# Mutations in a nanobody designed against an Enterococcus transferase

Target, a transferase from Enterococcus: MGSSERIKIGNNVFIGMKSRILKGVHIGNNVVIGANSLVNKDVSDDCVVAGNLAKVIMSLDEYYKKINNMKNP

Starting nanobody (numbered sequentially, as is the target): QWQLVESGGGLVQAGGSLRLSCTASGFTVAFQDMGWYRQTAGNEREWVALIIIFGKIVYADSVKGRFTISRDNAKNTVYLQMNSLKPEDTAVYYCTAIELGADGELEQYWGQGTPVTVSS

In silico complex, binder last:
């Protein structure tokens, strides 16, 4: 297998259920990938991506804030 | 399909301890934000503790220093160790999991609850 076909994944990467990462994609550090997503491009550090095709939808800090807001409706 | 099953609730005297367990099926607890809420009669569910992705753990002020959330990935289970219990901790305790969907929205899943009664 050539190096261009390998998936490279950094530290602290959360991959949502039923998501796929295409060959040759590089995922940075501290990345959240939403469920049912298709990642076809490299993903930078400290962000959240989702969708088919996946896009950056928020920063990791914004994700933590969103979780914090769910604590009480 | 995702299921969360709580256990370990019961009757305990004030000052006592209980450990609640939440076993997941249909998904892996290591890959989800998870935690515990509780509900007293006539009130809405209130947050107790969360393990957030990448190891961030947060507690409600009323339980800090007394409750500890943890997970055992080999058993696909999340725990709530409750020490120094008080009558005001009496509630139905619910396990929860939070999923980020492809649309960028968070969805929260719940177990059936396990009742805890702390007698004075």
């Amino acid at each position: 297998m050539g190096s261009s076909e390998r998936i490279k994944i950094g530290n602290n990467v959360f991959i949502g259920m039923k998501s796929r990462i295409l060959k040759g994609v590089h995922i940075g550090n501290n990345v959240v990938i939403g469920a049912n997503s298709l990642v076809n491009k490299d993903v930078s550090d400290d962000c959240v991506v989702a969708g088919n095709l996946a896009k950056v939808i928020m920063s990791l800090d914004e994700y933590y804030k969103k979780i914090n807001n769910m604590k009480n409706p | 399909q995702w299921q969360l099953v709580e256990s370990g609730g019961g009757l305990v005297q004030a000052g006592g301890s209980l450990r609640l367990s939440c076993t997941a099926s249909g998904f892996t607890v290591a890959f989800q934000d998870m935690g515990w809420y509780r509900q007293t009669a006539g009130n809405e569910r209130e947050w107790v503790a969360l393990i957030i992705i990448f190891g961030k753990i947060v507690y409600a002020d009323s339980v800090k220093g007394r409750f500890t959330i943890s997970r055992d990935n080999a058993k696909n289970t999340v725990y709530l160790q409750m020490n120094s219990l008080k009558p005001e901790d009496t509630a139905v305790y619910y396990c929860t999991a939070i999923e980020l969907g492809a649309d960028g929205e968070l969805e929260q899943y719940w177990g059936q609850g396990t009742p805890v009664t702390v007698s004075s």

All structures and binding outcomes described here were predicted by computation, and none was measured.

## Round 1: Phe54Ser and Val58Trp

In the binder's CDR2, Phe54 lay against target Asn12, Val13, Asn30, Val31, Val32 and Leu60, while Val58 grazed target Lys71. Mutating them to serine and tryptophan gave a poorer predicted binder, so the starting design remained the running best. The mutant could not be placed reliably on the target. Removing the ring from a largely nonpolar patch was a plausible cause, although the bulky tryptophan may have contributed.

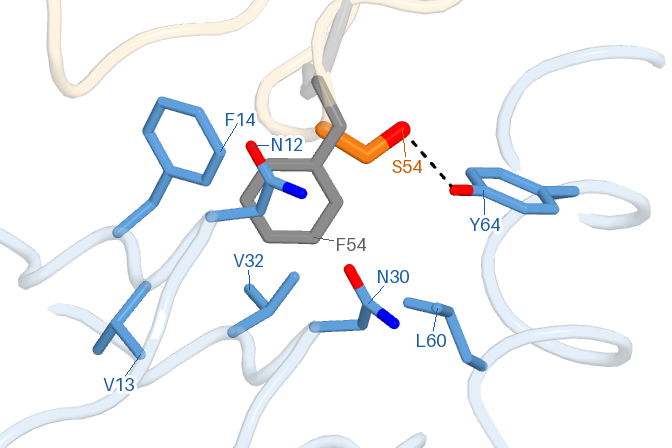
Phe54Ser, with the old side chain gray, the new one orange, and target residues including Val13, Val32 and Leu60 blue. Throughout, dashed lines are the polar contacts of just the one model drawn; the text follows the consensus of the predictions, so the two can differ.

## Round 2: Ala30Arg

Arginine replaced Ala30, a CDR1 residue without a consistent target contact. The mutant was a better predicted binder and became the running best. Arg30 only brushed target Phe14, while binder Ile53 and Lys56 settled against target Tyr64 and some other CDR2 contacts were lost. The gain belonged to this mutation, but the contacts did not clearly explain it.

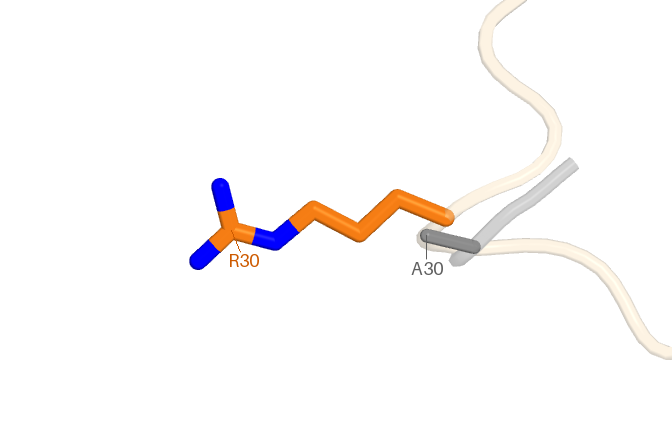
Ala30Arg, with no target residue near enough to be drawn.

## Round 3: Phe31Tyr and Val58Gln

Phe31 in CDR1, which rested on target Phe14, became tyrosine, and binder Val58, at the edge of target Lys71, became glutamine. The result was about as good a predicted binder as the running best and was not kept. Gln58 formed a hydrogen bond to target Lys71, but Tyr31 only skimmed target Val13, Phe14 and Ile15. Gains and losses may have offset each other.

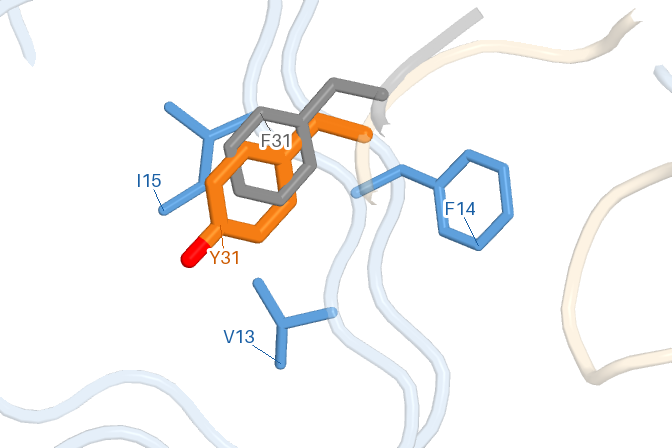
Phe31Tyr beside target Val13, Phe14 and Ile15.

## Round 4: Ile53Tyr and Ala102Glu

Before mutation, CDR2 Ile53 contacted target Phe14, Val32, Tyr63 and Tyr64, and CDR3 Ala102 made backbone hydrogen bonds with target Ala35 and Gly51. The double mutant was a poorer predicted binder and was dropped. Tyr53 lay against target Tyr64 and Ile67 and hydrogen-bonded to Asn68, while Glu102 lost the backbone bonds. The ring may have been too large for the isoleucine's site, though either change could have been responsible.

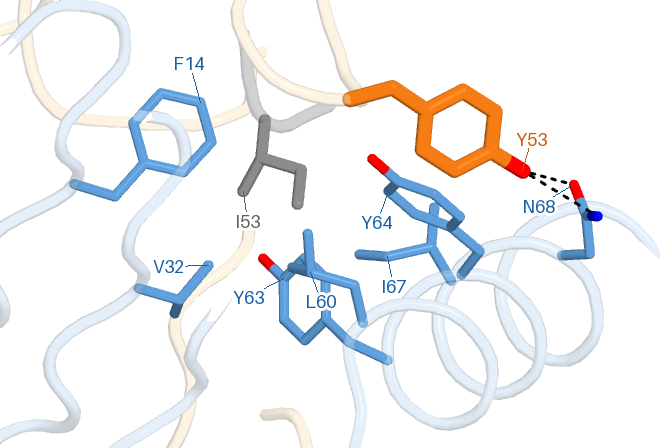
Ile53Tyr among target residues including Phe14, Val32, Tyr64, Ile67 and Asn68.

## Round 5: Phe54Thr and Glu107Met

Threonine replaced binder Phe54, which covered the patch around target Val31, Val32 and Leu60, and methionine replaced CDR3 Glu107, which just reached target Met70. A far poorer predicted binder resulted, and the running best stood. Thr54 left that patch for target Phe14 and Tyr64, hydrogen-bonding to the latter, and Met107 found no lasting contact. As in round 1, a small polar residue seemed unable to stand in for the ring.

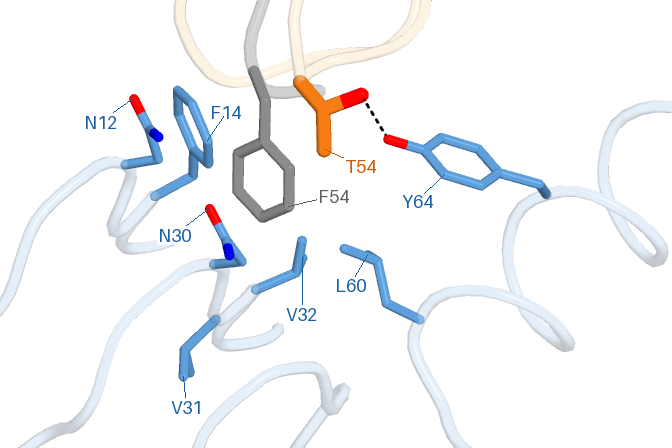
Phe54Thr with target residues including Phe14, Val32, Leu60 and Tyr64.

## Round 6: Phe31Tyr and Ile52Leu

These mutations altered binder Phe31, resting on target Phe14, and CDR2 Ile52, resting on target Tyr64. Together they made a much poorer predicted binder, and neither was retained. Both new residues kept those partners, and Leu52 added target Ile67. However, binder Ile53 lost its packing against target Tyr63 and Tyr64, and binder Glu105 lost a salt bridge to target Lys66. Leucine's different branching may have disturbed its neighbour.

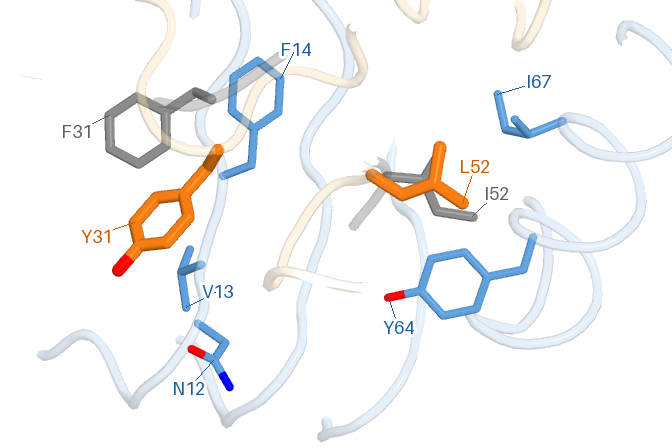
Phe31Tyr and Ile52Leu near target Phe14, Tyr64 and Ile67, with the old binder laid onto the new pose.

## Round 7: Gly26Ser and Lys56Arg

CDR1 Gly26, in marginal contact with target Met17, became serine, and CDR2 Lys56, lying against target Tyr64, became arginine. This design was a better predicted binder and took over as the running best. Ser26 had no stable contact, and Arg56 stayed on target Tyr64. Elsewhere, binder Arg30 closed onto target Phe14 as binder Phe31 withdrew, and binder Gln32 gained target Val32 and Tyr63. The benefit may therefore have come indirectly, through a rearranged CDR1.

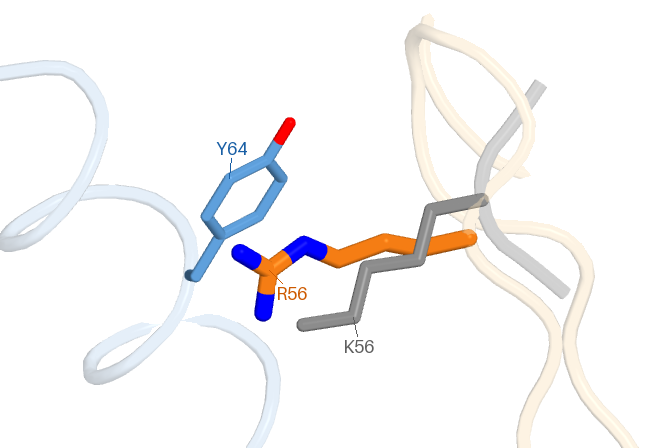
Lys56Arg next to target Tyr64.

## Round 8: Phe31Tyr and Asp33Met

In CDR1, Phe31 now only grazed target Phe14, while Asp33 hydrogen-bonded to target Tyr63 and touched Ile67. With tyrosine and methionine in their places, the design was a comparable predicted binder and was not adopted. Tyr31 made only faint contacts, and Met33 gave up target Tyr63 but kept Ile67, suggesting that the hydrogen bond was not essential.

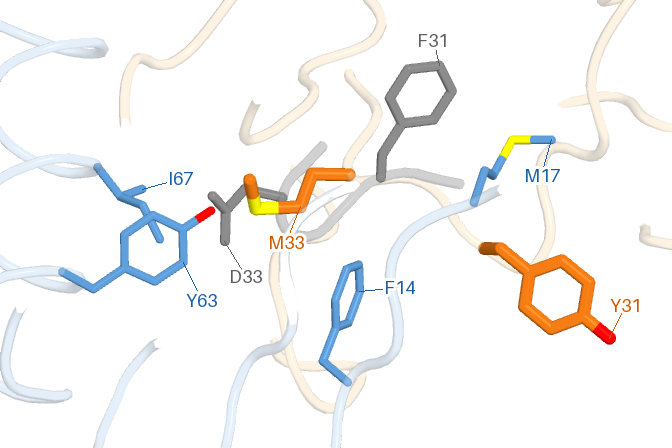
Asp33Met and Phe31Tyr with target Phe14, Met17, Tyr63 and Ile67.

## Round 9: Arg30Met and Gly104Val

Binder Arg30 lay across target Phe14 and Met17 and hydrogen-bonded to the Ile15 backbone, while CDR3 Gly104 brushed target Ala50 and Ile57. Substituting methionine and valine produced a poorer predicted binder, which was set aside. Met30 covered target Phe14, Gly16 and Met17, and Val104 pressed against target Ile57. Methionine's side chain cannot donate a hydrogen bond, which may have mattered, as may the loss of the bond between binder Ala102 and target Gly51.

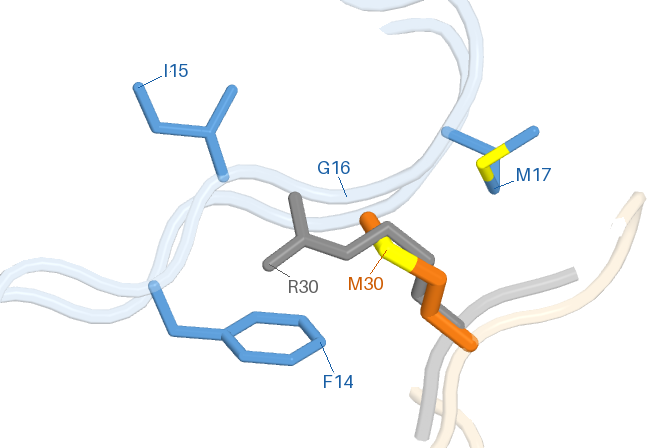
Arg30Met alongside target Phe14, Ile15, Gly16 and Met17.

## Round 10: Ile53Val and Ala102His

Binder Ile53, seated on target Phe14, Val32 and Tyr63, was shortened to valine, and binder Ala102, bonded to the backbone of target Ala35 and Gly51, became histidine. The mutant was neither a clearly better nor a clearly poorer predicted binder, leaving the running best unchanged. Val53 kept the packing but lost a backbone hydrogen bond to target Tyr64, and His102 preserved the backbone pairing. Retaining the main interactions probably explained the tolerance.

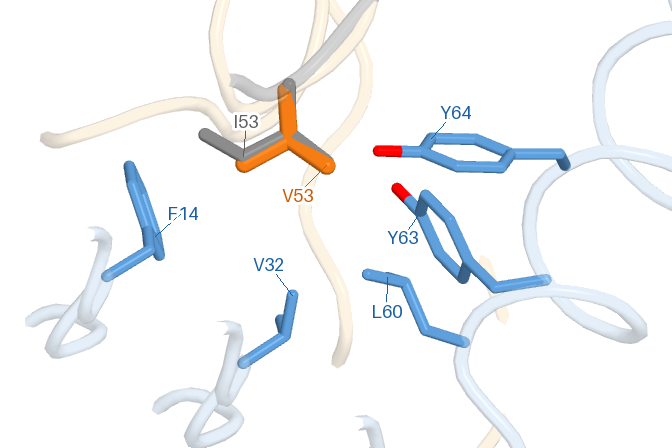
Ile53Val with target Phe14, Val32, Leu60, Tyr63 and Tyr64.

## Round 11: Phe31Tyr and Gly101Glu

Tyrosine replaced binder Phe31, at the margin of target Phe14, and glutamate replaced CDR3 Gly101, which lightly touched target Ala35 and Ala50. The pair was discarded as a far poorer predicted binder. Both new residues made only glancing contacts, and binder Gln32 lost target Val32 and Tyr63. Glycine's flexibility may help the flanking residues pair with the target backbone, but the contacts did not account for so large a drop.

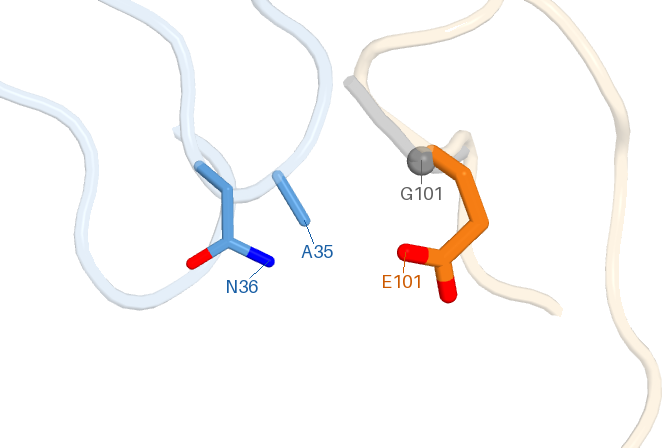
Gly101Glu near target Ala35 and Asn36.

## Round 12: Gln32Phe and Val58Arg

CDR1 Gln32 fitted against target Phe14, Val32 and Tyr63, and binder Val58 skimmed target Lys71. Changing them to phenylalanine and arginine made a poorer predicted binder, and both were reverted. Phe32 contacted target Met17 instead of the glutamine's partners. Arg58 hydrogen-bonded to target Asn68 but brought its positive charge close to Lys71. Either the vacated site or charge repulsion could have been costly.

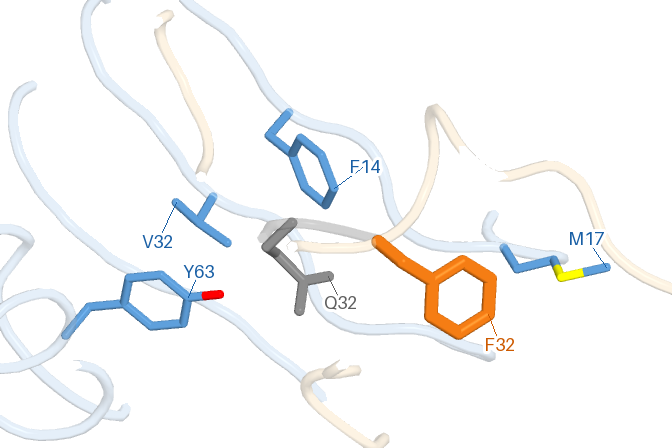
Gln32Phe with target Phe14, Met17, Val32 and Tyr63.

## Round 13: Gly104Asp and Leu106Ile

Both mutations fell in CDR3, where Gly104 grazed target Ala50 and Ile57 and Leu106 lay along a target helix at Tyr63, Lys66 and Met70. The running best was retained, as the mutant was a poorer predicted binder. Asp104 met target Ile57, Ile106 lost target Tyr63, and framework Tyr37 lost its contacts with target Met70 and Lys71. A charge beside a nonpolar residue and a looser fit on the helix were both possible causes.

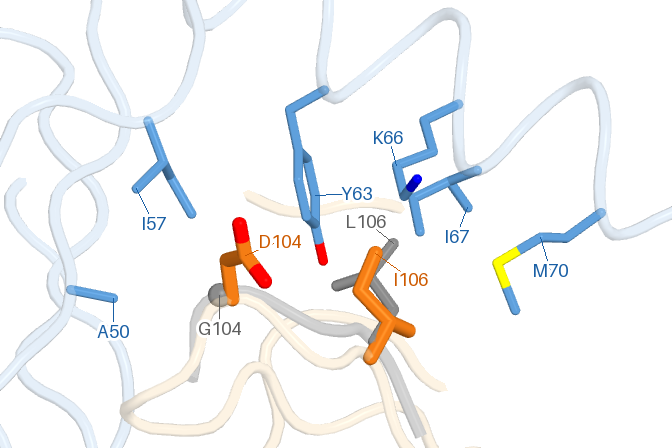
Leu106Ile and Gly104Asp with target residues including Ile57, Tyr63, Lys66 and Met70.

## Round 14: Phe31Tyr

Binder Phe31, in light contact with target Phe14, was mutated alone. The added hydroxyl made the design a poorer predicted binder, and it was not kept. Tyr31 packed against target Phe14, while binder Arg30 and Gln32 lost their hold on that ring. Tyrosine thus appeared to displace more useful contacts, despite gains in CDR3.

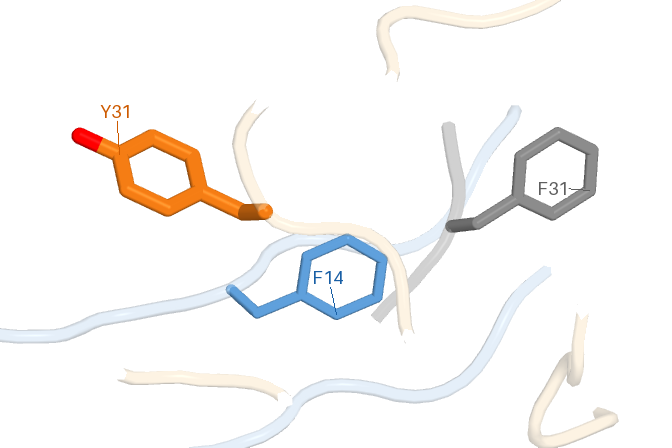
Phe31Tyr beside target Phe14, with the old binder superimposed on the new pose.

## Round 15: Leu100His and Gly101Val

In CDR3, Leu100 sat on target Gly34 and paired with the Ala35 backbone, while Gly101 brushed target Ala35 and Ala50. Histidine and valine here yielded a much poorer predicted binder, which was rejected. His100 contacted target Val48 and lacked the backbone bond, and Val101 only grazed target Ala50. Either residue could have pulled the loop out of register with the target.

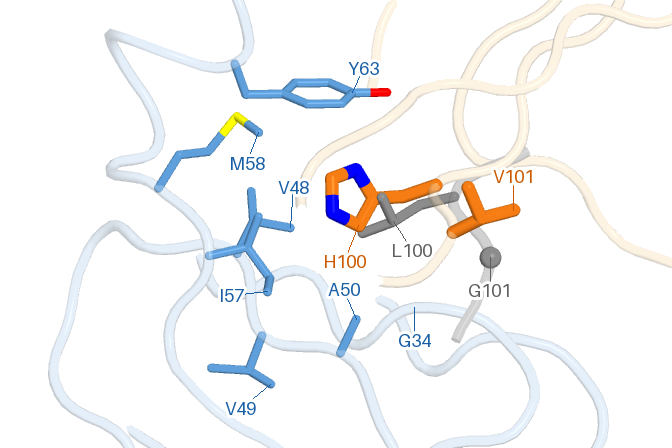
Leu100His and Gly101Val among target residues including Gly34, Val48 and Ala50.

## Round 16: Gln32Phe and Asp103Ser

Phenylalanine again replaced binder Gln32, which touched target Phe14, Val32 and Tyr63, and serine replaced CDR3 Asp103, which had no regular partner. The outcome was a poorer predicted binder, so neither mutation was carried forward. Ser103 remained unengaged, Phe32 again moved to target Met17, and binder Arg30 lost its packing on target Phe14. The resemblance to round 12 implicated Gln32Phe, although it was never tested alone.

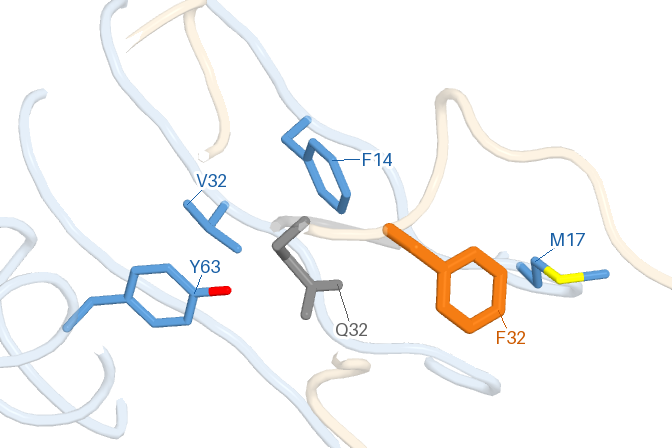
Gln32Phe near target Phe14, Met17, Val32 and Tyr63.

## Round 17: Thr28Ser and Asp33Asn

These CDR1 mutations replaced Thr28, which just reached target Met17, and Asp33, which packed against target Tyr63 and Ile67 and hydrogen-bonded to the former. The design proved a poorer predicted binder and was dropped. Ser28 had no persistent contact, and Asn33 kept the hydrogen bond without the packing. Taken with round 8, this suggested that packing at binder position 33 mattered more than the bond.

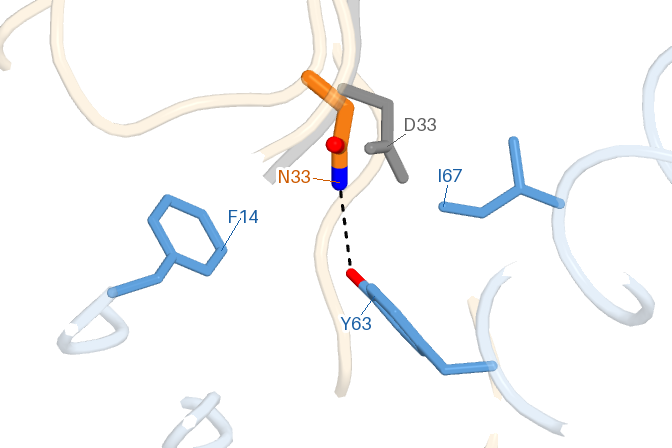
Asp33Asn with target Phe14, Tyr63 and Ile67.

## Round 18: Arg30Asn and Arg56Ser

Binder Arg30, which touched target Phe14 and Met17 and bonded to the Ile15 backbone, became asparagine. Binder Arg56, resting on target Tyr64, became serine. A better predicted binder emerged and became the running best. Asn30 lay against target Phe14, Gly16 and Met17 and hydrogen-bonded to the backbone of Ile15 and Met17, whereas Ser56 scarcely reached target Tyr64. The short amide probably suited this stretch of backbone, though its effect was not separated from that of Arg56Ser.

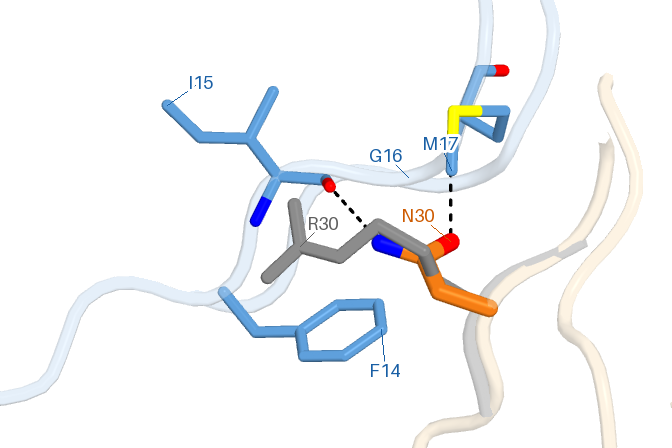
Arg30Asn alongside target Phe14, Ile15, Gly16 and Met17.

## Gly26Ser, Ala30Asn and Lys56Ser combined

The best design overall carried these net mutations from rounds 2, 7 and 18. It was a far better predicted binder than the starting nanobody, and its interface was modelled with confidence.

Final sequence: QWQLVESGGGLVQAGGSLRLSCTASSFTVNFQDMGWYRQTAGNEREWVALIIIFGSIVYADSVKGRFTISRDNAKNTVYLQMNSLKPEDTAVYYCTAIELGADGELEQYWGQGTPVTVSS

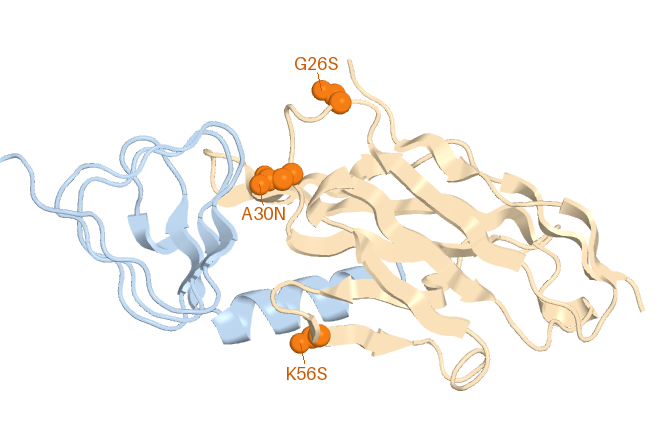
The whole final complex, with the target pale blue, the binder pale orange, and the side chains changed by Gly26Ser, Ala30Asn and Lys56Ser as orange spheres.

The predictions favored a binder that covered the target's nonpolar surface around Phe14, Val32, Leu60 and Tyr63, using phenylalanine at binder position 54 and isoleucine or valine at 53. The target helix from Tyr63 to Lys71 was held by binder Asp33, the aliphatic Ile52, Ile98 and Leu106, and the framework aromatics Tyr37 and Trp47.

They also favored hydrogen bonds to the target backbone. These came from a donor side chain at binder position 30, asparagine in the best design, and from the main chain of binder Leu100 and Ala102, with glycine retained at 101 and 104. A positive charge at binder position 30 or 56 was not required.

The predictions disfavored tyrosine at binder position 31. On the weaker evidence of paired mutations, they also argued against small polar residues at 54, aromatic rings at 32 or 53, asparagine at 33, histidine at 100, side chains at 101 or 104, and exchanges of leucine and isoleucine at 52 or 106.